User: The target is small ribosomal subunit protein bS20, from unclassified Candidatus Omnitrophota.

Target sequence: MPNTRSAYRQLKKSRKRAQRNKAVRSELKTRIKKMKKLLAENKLQEAEEYFRIVEKRLMQAASKNIIHKNKASRHISRLHTLLNQARNPSTN

Starting nanobody, numbered sequentially: QVQLVESGGGLVQVGGSLRLSCVVSGSVSDILAMGWYRQAPGKRREMVADIGLGGRINYAGSVKGRFTISRDNAKKTSYLQMNNVKPEDTGVYYCRLFSDRFYWGQGTQVTVSS

Computed backbone of the complex, before any changes:
């Protein structure tokens, strides 16, 4: 037999988790944008180091079901391809 | 869809000047950077000049003070002004565009003669 106080606490936890997850998704978007900015500025050493951070954060978010694992894999693959193309300008 | 066409290459005497142009055609999203690269026979393609987000410009040390990169947003065109050219500037010059991905032009030959 659930009580209204228990239901209220579950609703409040759900709202807080949803807000945290939204903040994580916003952080990931910002980190992807910074990665692209480093590539645009030809800061390859910084971009290579920062890619490891972005990759880790995407994988962590996927493991917590904040984003779908296929979405995380696609972002990682796309950023890695861009990094390789920036490091090896004679490849297309 | 997106094409980069370089022009302005040719034969130039040591100490002379040459101006390269790169015209962007097609629909491209946000342009984050435009740049010029070059490749001499038997060597890797190397960065020459880059103009990026906010107008920040980078030059290879070997061309600093001699080459100037600029762009004309209305014409979707990037320019590389090459002054006081040297024999080591000989090579194929490629325009590069960065937006959603990297795009390359076909290249234009620059030959510096004594």
């Amino acid at each position: 037999m659930p009580n209204t106080r228990s239901a209220y606490r579950q609703l409040k936890k759900s709202r807080k988790r949803a807000q945290r997850n939204k903040a994580v998704r916003s952080e990931l978007k910002t980190r992807i944008k910074k990665m692209k900015k480093l590539l645009a500025e030809n800061k390859l050493q910084e971009a290579e180091e920062y890619f490891r951070i972005v990759e880790k954060r995407l994988m962590q978010a996927a493991s917590k079901n904040i984003i779908h694992k296929n979405k995380a894999s696609r972002h990682i693959s796309r950023l890695h391809t861009l990094l390789n193309q920036a490091r090896n300008p004679s490849t297309n | 869809q997106v094409q980069l066409v370089e022009s302005g290459g040719g034969l130039v005497q040591v100490g002379g000047s040459l101006r390269l142009s790169c015209v962007v055609s097609g629909s491209v999203s946000d342009i984050l950077a435009m740049g010029w690269y070059r490749q001499a026979p038997g060597k890797r393609r190397e960065m020459v000049a880059d103009i990026g987000l906010g107008g920040r410009i980078n030059y290879a040390g070997s061309v600093k003070g001699r080459f100037t990169i600029s762009r004309d947003n209305a014409k979707k065109t990037s320019y590389l002004q090459m002054n006081n050219v040297k024999p080591e500037d000989t090579g194929v010059y490629y325009c590069r565009l960065f937006s959603d991905r990297f795009y390359w032009g076909q290249g234009t030959q620059v030959t510096v003669s004594s």

Reply: Every structure and binding outcome discussed here is computed, not measured.

User: How does the binder with Phe98→Met and Asp100→Ser in CDR3 stack up against the starting design, our first reference?

Reply: Behind it in predicted binding. Phe98 rests against the target's Lys36, Leu39, Ala40 and Leu82, while Asp100 grazes Leu82. The variant has no reliable placement. Flexible methionine may fill that largely hydrophobic patch less well, but the edits cannot be separated.

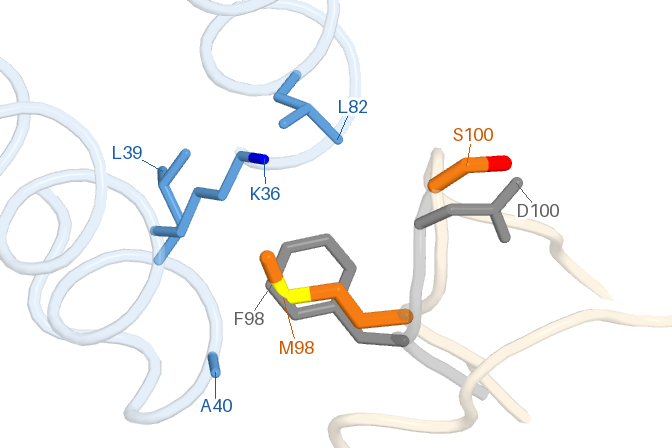
Phe98→Met and Asp100→Ser near target Lys36, Leu39, Ala40 and Leu82, with old side chains gray, new ones orange and target residues blue. The close-ups each come from a single predicted structure, whose polar contacts are dashed; some don't hold up in repeat predictions, and the text doesn't count them.

User: Do Arg96→Leu and Phe98→Ala in CDR3 sacrifice binding strength?

Reply: Yes, predicted strength drops, and the pose is uncertain. Arg96 only brushes the target's Asn42 and Ala86, whereas alanine removes Phe98's whole ring, plausibly the greater loss.

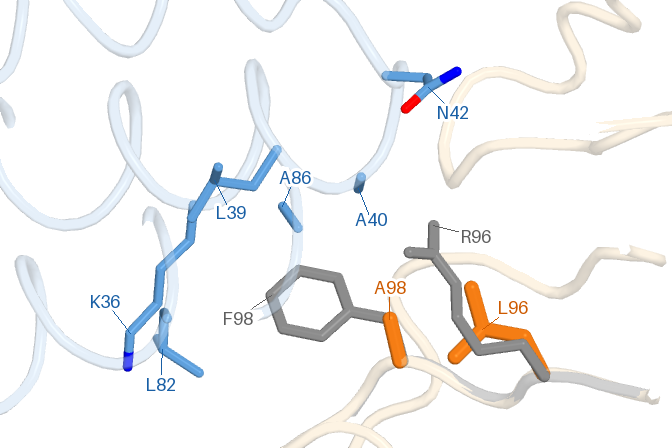
Arg96→Leu and Phe98→Ala, overlaid on the earlier pose, near target Leu39, Ala40, Asn42 and Leu82.

User: Rate Gly52→Ser in CDR2: helps, hurts, or neutral?

Reply: It helps predicted binding greatly and becomes the reference. Glycine skims the target's Ala40; serine also reaches Glu41. The binder's Asp50 gains a hydrogen bond to target Asn42, although framework Arg44 loses its bond to target Asn88 and Arg45 leaves target Pro89. Serine may steady CDR2 without crowding it.

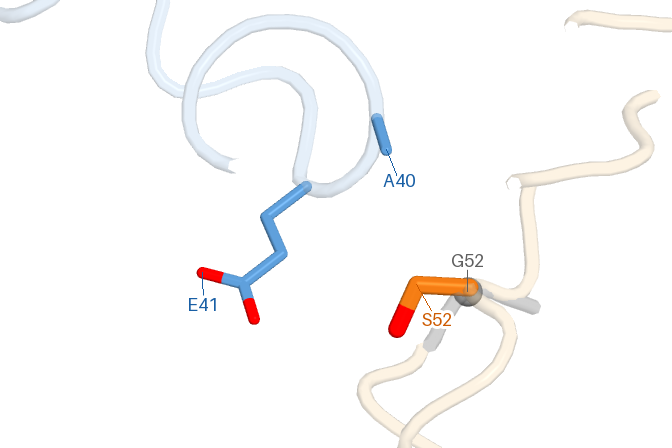
Gly52→Ser beside target Ala40 and Glu41.

User: Where should Asn58→Ala in CDR2, with Phe98→Tyr, rank against the reference?

Reply: Far below it in predicted binding. Alanine gives up Asn58's hydrogen bond to the target's Glu41 backbone. Tyrosine keeps target Leu39 and Ala40 but loses Lys36 and Leu82, and the binder's Asp50 no longer bonds to target Asn42. Either edit could be responsible.

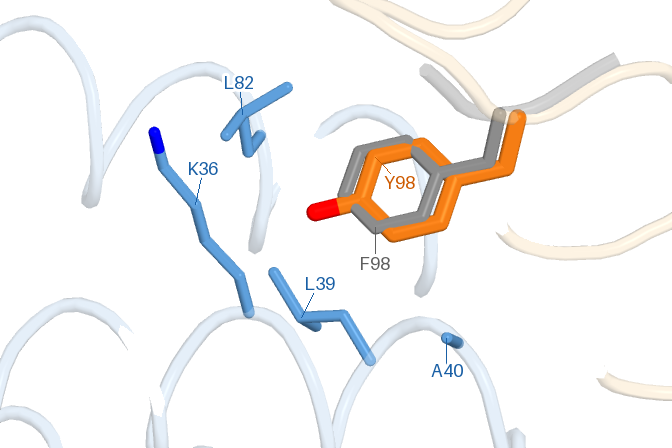
Phe98→Tyr near target Lys36, Leu39, Ala40 and Leu82.

User: How does Arg96→Tyr alone stack up?

Reply: Far behind, with no dependable complex predicted. Arg96's light contact with the target's Gln85 and Ala86 hardly explains that. Perhaps it supports CDR3's shape, or a rigid ring does not fit there.

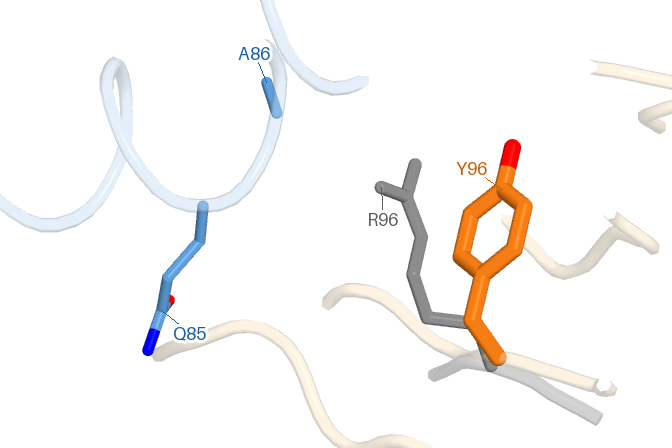
Arg96→Tyr near target Gln85 and Ala86.

User: Do Ala33→Asn in CDR1, Arg56→Ser in CDR2, and Arg96→Leu and Phe102→Leu in CDR3 cost binding strength?

Reply: Yes, predicted strength falls sharply. In the reference, Ala33 meets the target's Ala40, Arg56 lies along Glu41 and Lys43, and Phe102 covers Leu82, Gln85 and Ala86, with Arg96 alongside. The variant finds no settled pose, so no single cause stands out.

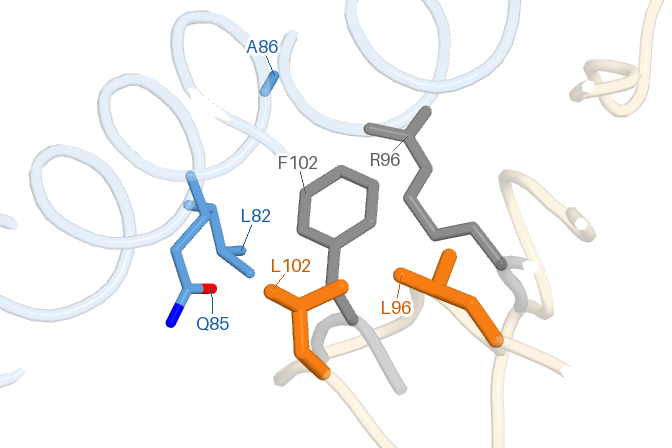
Phe102→Leu and Arg96→Leu near target Leu82, Gln85 and Ala86.

User: Do Asp50→Leu and Arg56→Lys in CDR2, with Phe98→Ser and Phe102→Leu, help or hurt?

Reply: They hurt predicted binding badly, leaving the placement unresolved. Leucine cannot make Asp50's hydrogen bond to the target's Asn42, lysine keeps a positive charge near target Lys43, and both CDR3 phenylalanine rings are gone. Any of these could contribute.

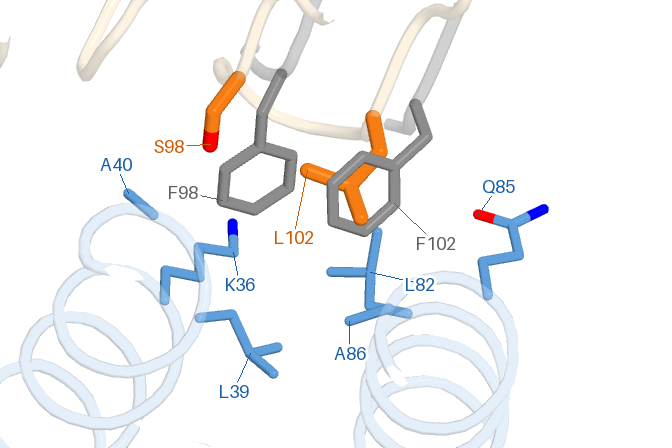
Phe98→Ser and Phe102→Leu near target Leu39, Ala40, Leu82 and Ala86.

User: How should Ser52→Asn be ranked?

Reply: Far below the reference in predicted binding. Like serine, asparagine just reaches the target's Ala40 and Glu41. The binder's Arg56 loses target Lys43, while Arg45 regains target Pro89. These shifts explain little, though the site may favor a smaller side chain.

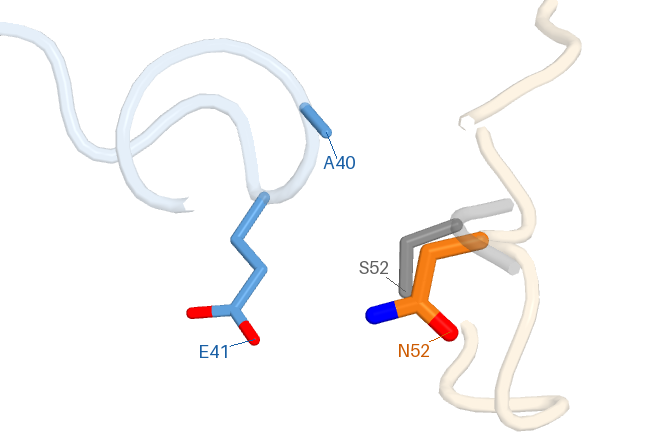
Ser52→Asn beside target Ala40 and Glu41.

User: How do Ala33→Gly, Asn58→Arg, Phe98→Asp and Asp100→Glu together compare with the reference?

Reply: Far behind in predicted binding, with no trustworthy pose. The reference has hydrogen bonds from Asn58 to the target's Glu41 backbone and from Asp100's backbone to target Arg78, plus Ala33 against target Ala40. Putting a charge on Phe98's hydrophobic patch is a likely problem, but is not isolated.

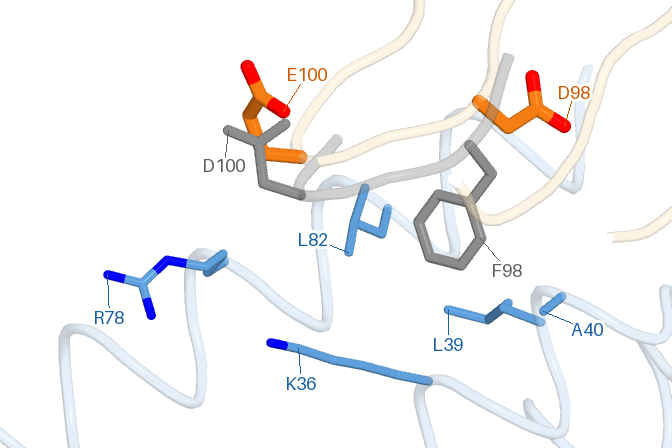
Phe98→Asp and Asp100→Glu near target Leu39, Ala40, Arg78 and Leu82.

User: Do Arg56→Asn and Phe102→Tyr sacrifice strength?

Reply: No, predicted strength improves, and both enter the reference. Asn56 keeps contact with the target's Glu41 while removing a positive charge beside target Lys43. Tyr102 covers target Leu82, Gln85 and Ala86 as phenylalanine does. Relief of repulsion is a plausible reason, though either edit may contribute.

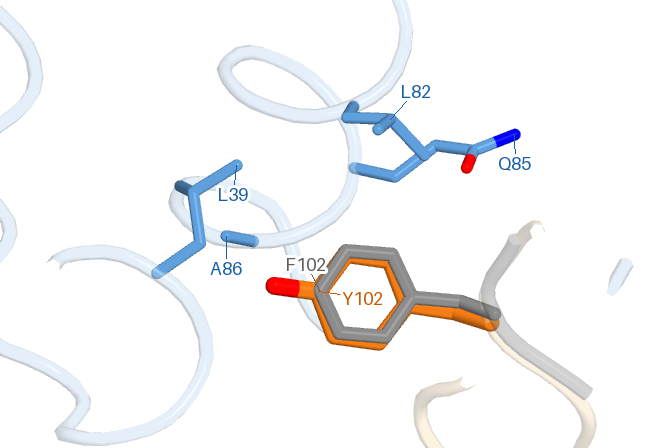
Phe102→Tyr near target Leu82, Gln85 and Ala86.

User: Rate Phe98→Trp with Arg101→Met, both in CDR3.

Reply: They hurt heavily in the prediction, and the binder cannot be placed reliably. Phe98 now sits against the target's Leu39, Ala40 and Leu82, while Arg101 only grazes Leu82. Tryptophan may be too bulky, although the loss of arginine could matter too.

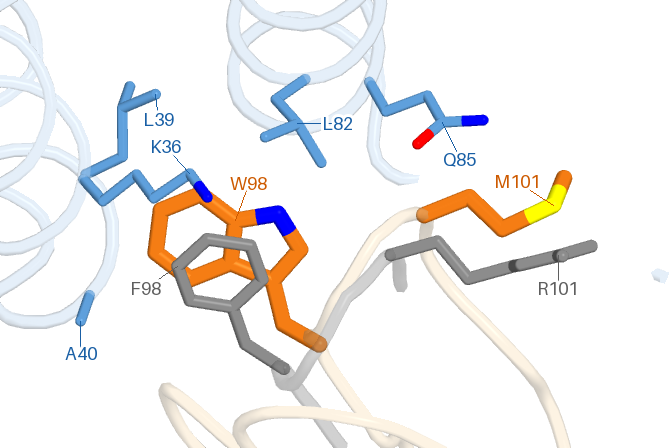
Phe98→Trp and Arg101→Met near target Leu39, Ala40 and Leu82.

User: Where do Asp50→Glu, Ser52→Leu, Asn56→Tyr and Phe98→Gly rank together?

Reply: Far below the reference in predicted binding, with the pose in doubt. The three original CDR2 residues contact the target's Ala40, Glu41 and Asn42, and each replacement is larger, while glycine strips away Phe98's ring. Crowding or lost hydrophobic contact could explain it.

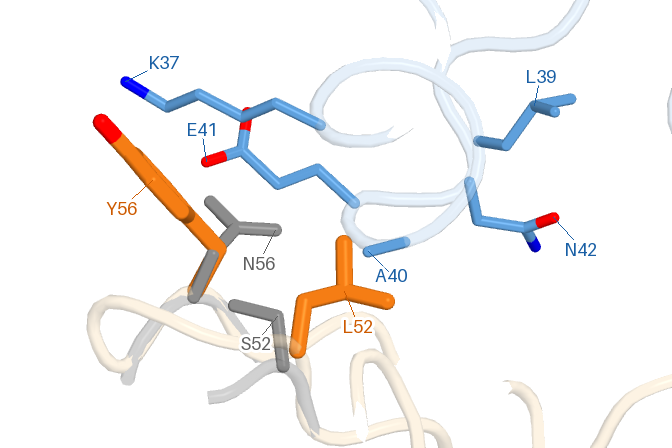
Ser52→Leu and Asn56→Tyr, overlaid on the earlier pose, near target Ala40, Glu41 and Asn42.

User: How does Asp30→Glu in CDR1, with Asp50→Asn, Gly54→Ser and Asn56→Tyr in CDR2, stack up?

Reply: Ahead in predicted binding, so all four join the reference. Asn50 still touches the target's Asn42, but its hydrogen bond moves to the Ala40 backbone; an amide can donate to a carbonyl, as charged aspartate cannot. Tyr56 spans target Glu41 and Lys43 without adding charge, and Ser54 brushes Glu41. Position 30 makes no lasting contact either way. In the framework, Arg45 gains a bond to the target's Pro89 backbone and Trp104 reaches target Asn92. The credit belongs to the group.

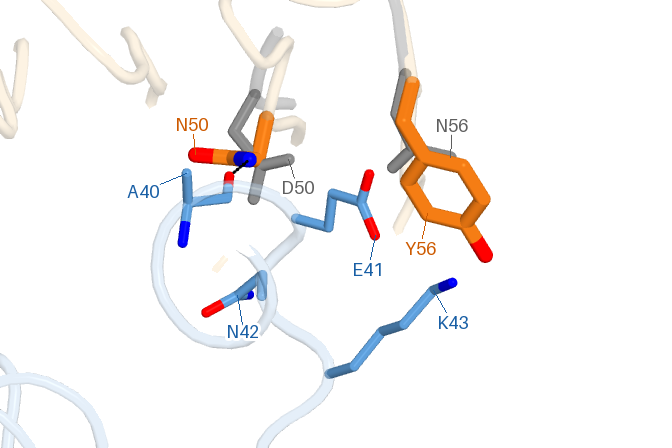
Asp50→Asn and Asn56→Tyr near target Ala40, Glu41, Asn42 and Lys43.

User: Does Asn50→Phe sacrifice strength?

Reply: Yes, a great deal of predicted strength. The ring touches the target's Ala40 and Asn42 but cannot make the backbone hydrogen bond. The binder's Ser52 loses target Glu41 and Arg45 loses its bond to target Pro89, despite a new bond from Arg96 to the target's Gln85 backbone. Position 50 seems to need a compact polar group.

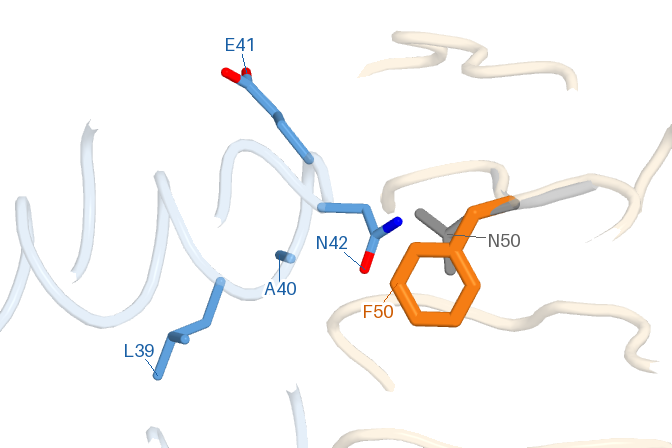
Asn50→Phe near target Ala40, Glu41 and Asn42.

User: Is Asn58→Gln with Phe98→Ile helpful, harmful or neutral?

Reply: Harmful to predicted binding. Glutamine keeps the bond to the target's Glu41 backbone and adds one to Asn42, but isoleucine only skims target Leu39, Ala40 and Leu82. The binder's Tyr37, Asn50 and Ser52 lose contacts, while Leu32 and Tyr102 gain some. The looser fit at 98 may outweigh the gains.

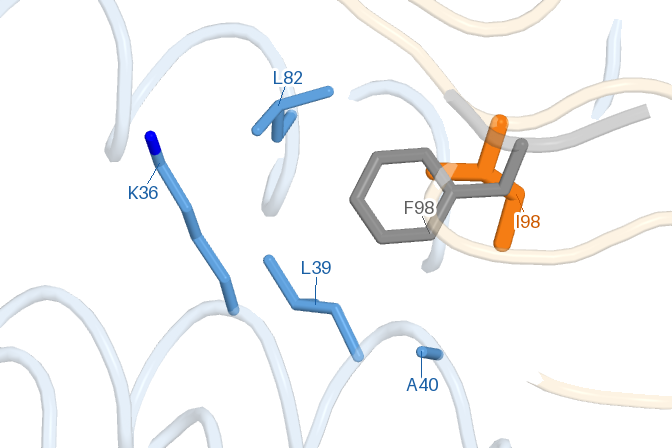
Phe98→Ile near target Leu39, Ala40 and Leu82.

User: How should Asn58→Gln with Asp100→Thr be ranked?

Reply: About level in predicted binding, so the reference stays. Position 58 trades its hydrogen bond to the target's Glu41 backbone for one to Asn42, apparently an even exchange. Threonine grazes target Leu82 just as aspartate does.

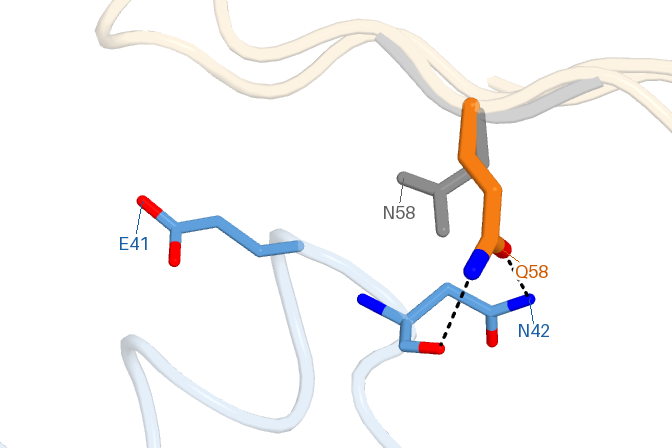
Asn58→Gln near target Glu41 and Asn42.

User: How does Phe98→Ile stack up by itself?

Reply: Behind the reference in predicted binding, so this edit alone is enough to cause a drop. Isoleucine brushes the target's Leu39 and Ala40 and misses Leu82. Again the binder's Leu32 gains target Lys36 and Tyr102's backbone bonds to target Gln85, while Asn50 and Ser52 lose target Asn42 and Glu41, respectively. Hydrophobicity apparently falls short without the ring's shape and reach.

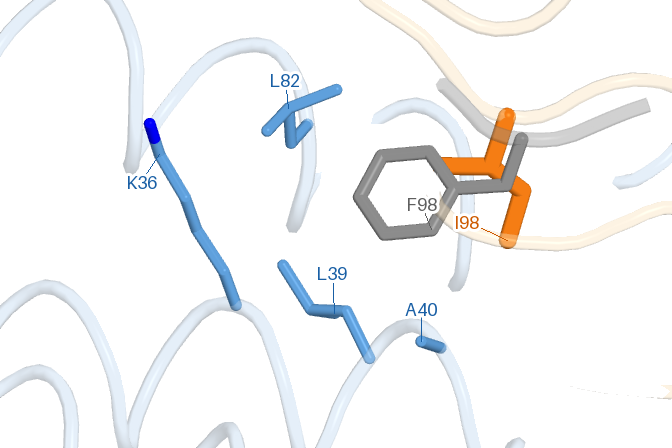
Phe98→Ile near target Lys36, Leu39, Ala40 and Leu82.

User: Does Tyr102→Ile cost strength?

Reply: Yes, the predicted loss is large. Isoleucine keeps the target's Gln85 and Ala86 but loses Leu82. The binder's Arg45 shifts its backbone bond from target Pro89 to Ser90, and Asn50 loses target Asn42. Here too, a ring seems to cover Leu82 better.

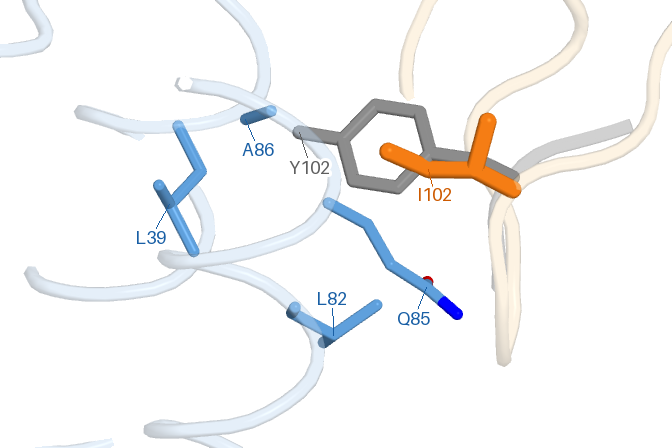
Tyr102→Ile near target Leu82, Gln85 and Ala86.

User: Which design is best overall?

Reply: The one carrying Asp30→Glu, Asp50→Asn, Gly52→Ser, Gly54→Ser, Arg56→Tyr and Phe102→Tyr. It has a confidently modelled interface and far better predicted binding than the start.

Its sequence: QVQLVESGGGLVQVGGSLRLSCVVSGSVSEILAMGWYRQAPGKRREMVANISLSGYINYAGSVKGRFTISRDNAKKTSYLQMNNVKPEDTGVYYCRLFSDRYYWGQGTQVTVSS

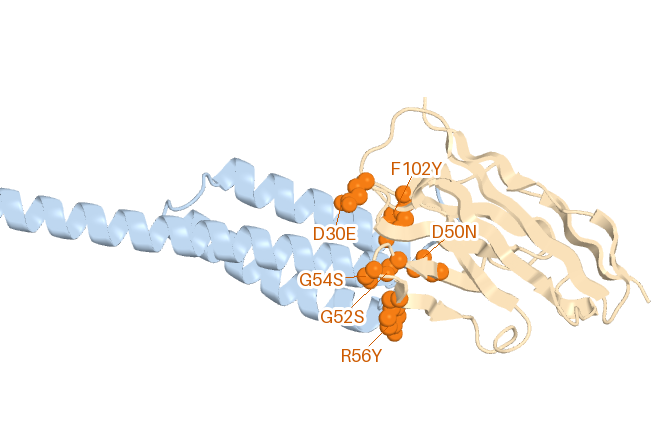
The whole final complex, with the target pale blue, the binder pale orange and side chains that differ from the start as orange spheres.

User: What does this target want from a binder?

Reply: The predictions favor two CDR3 rings against its helices: Phe98 on target Leu39, Ala40 and Leu82, and Tyr102 on target Leu82, Gln85 and Ala86. Isoleucine falls short at both positions, and every variant replacing Phe98 ranks lower, though most carry other edits.

Along the target's Ala40 to Lys43, they favor polar CDR2 side chains: Asn50 bonding to the backbone, a small Ser52, an amide at 58 and, less certainly, an uncharged residue such as tyrosine at 56. The binder's Ala33 also meets target Ala40, while framework Tyr37, Arg45 and Trp104 hold the target's loop around Pro89.

They argue against phenylalanine at 50, enlarging Ser52, tyrosine in place of Arg96 and, tentatively, positive charge beside the target's Lys43.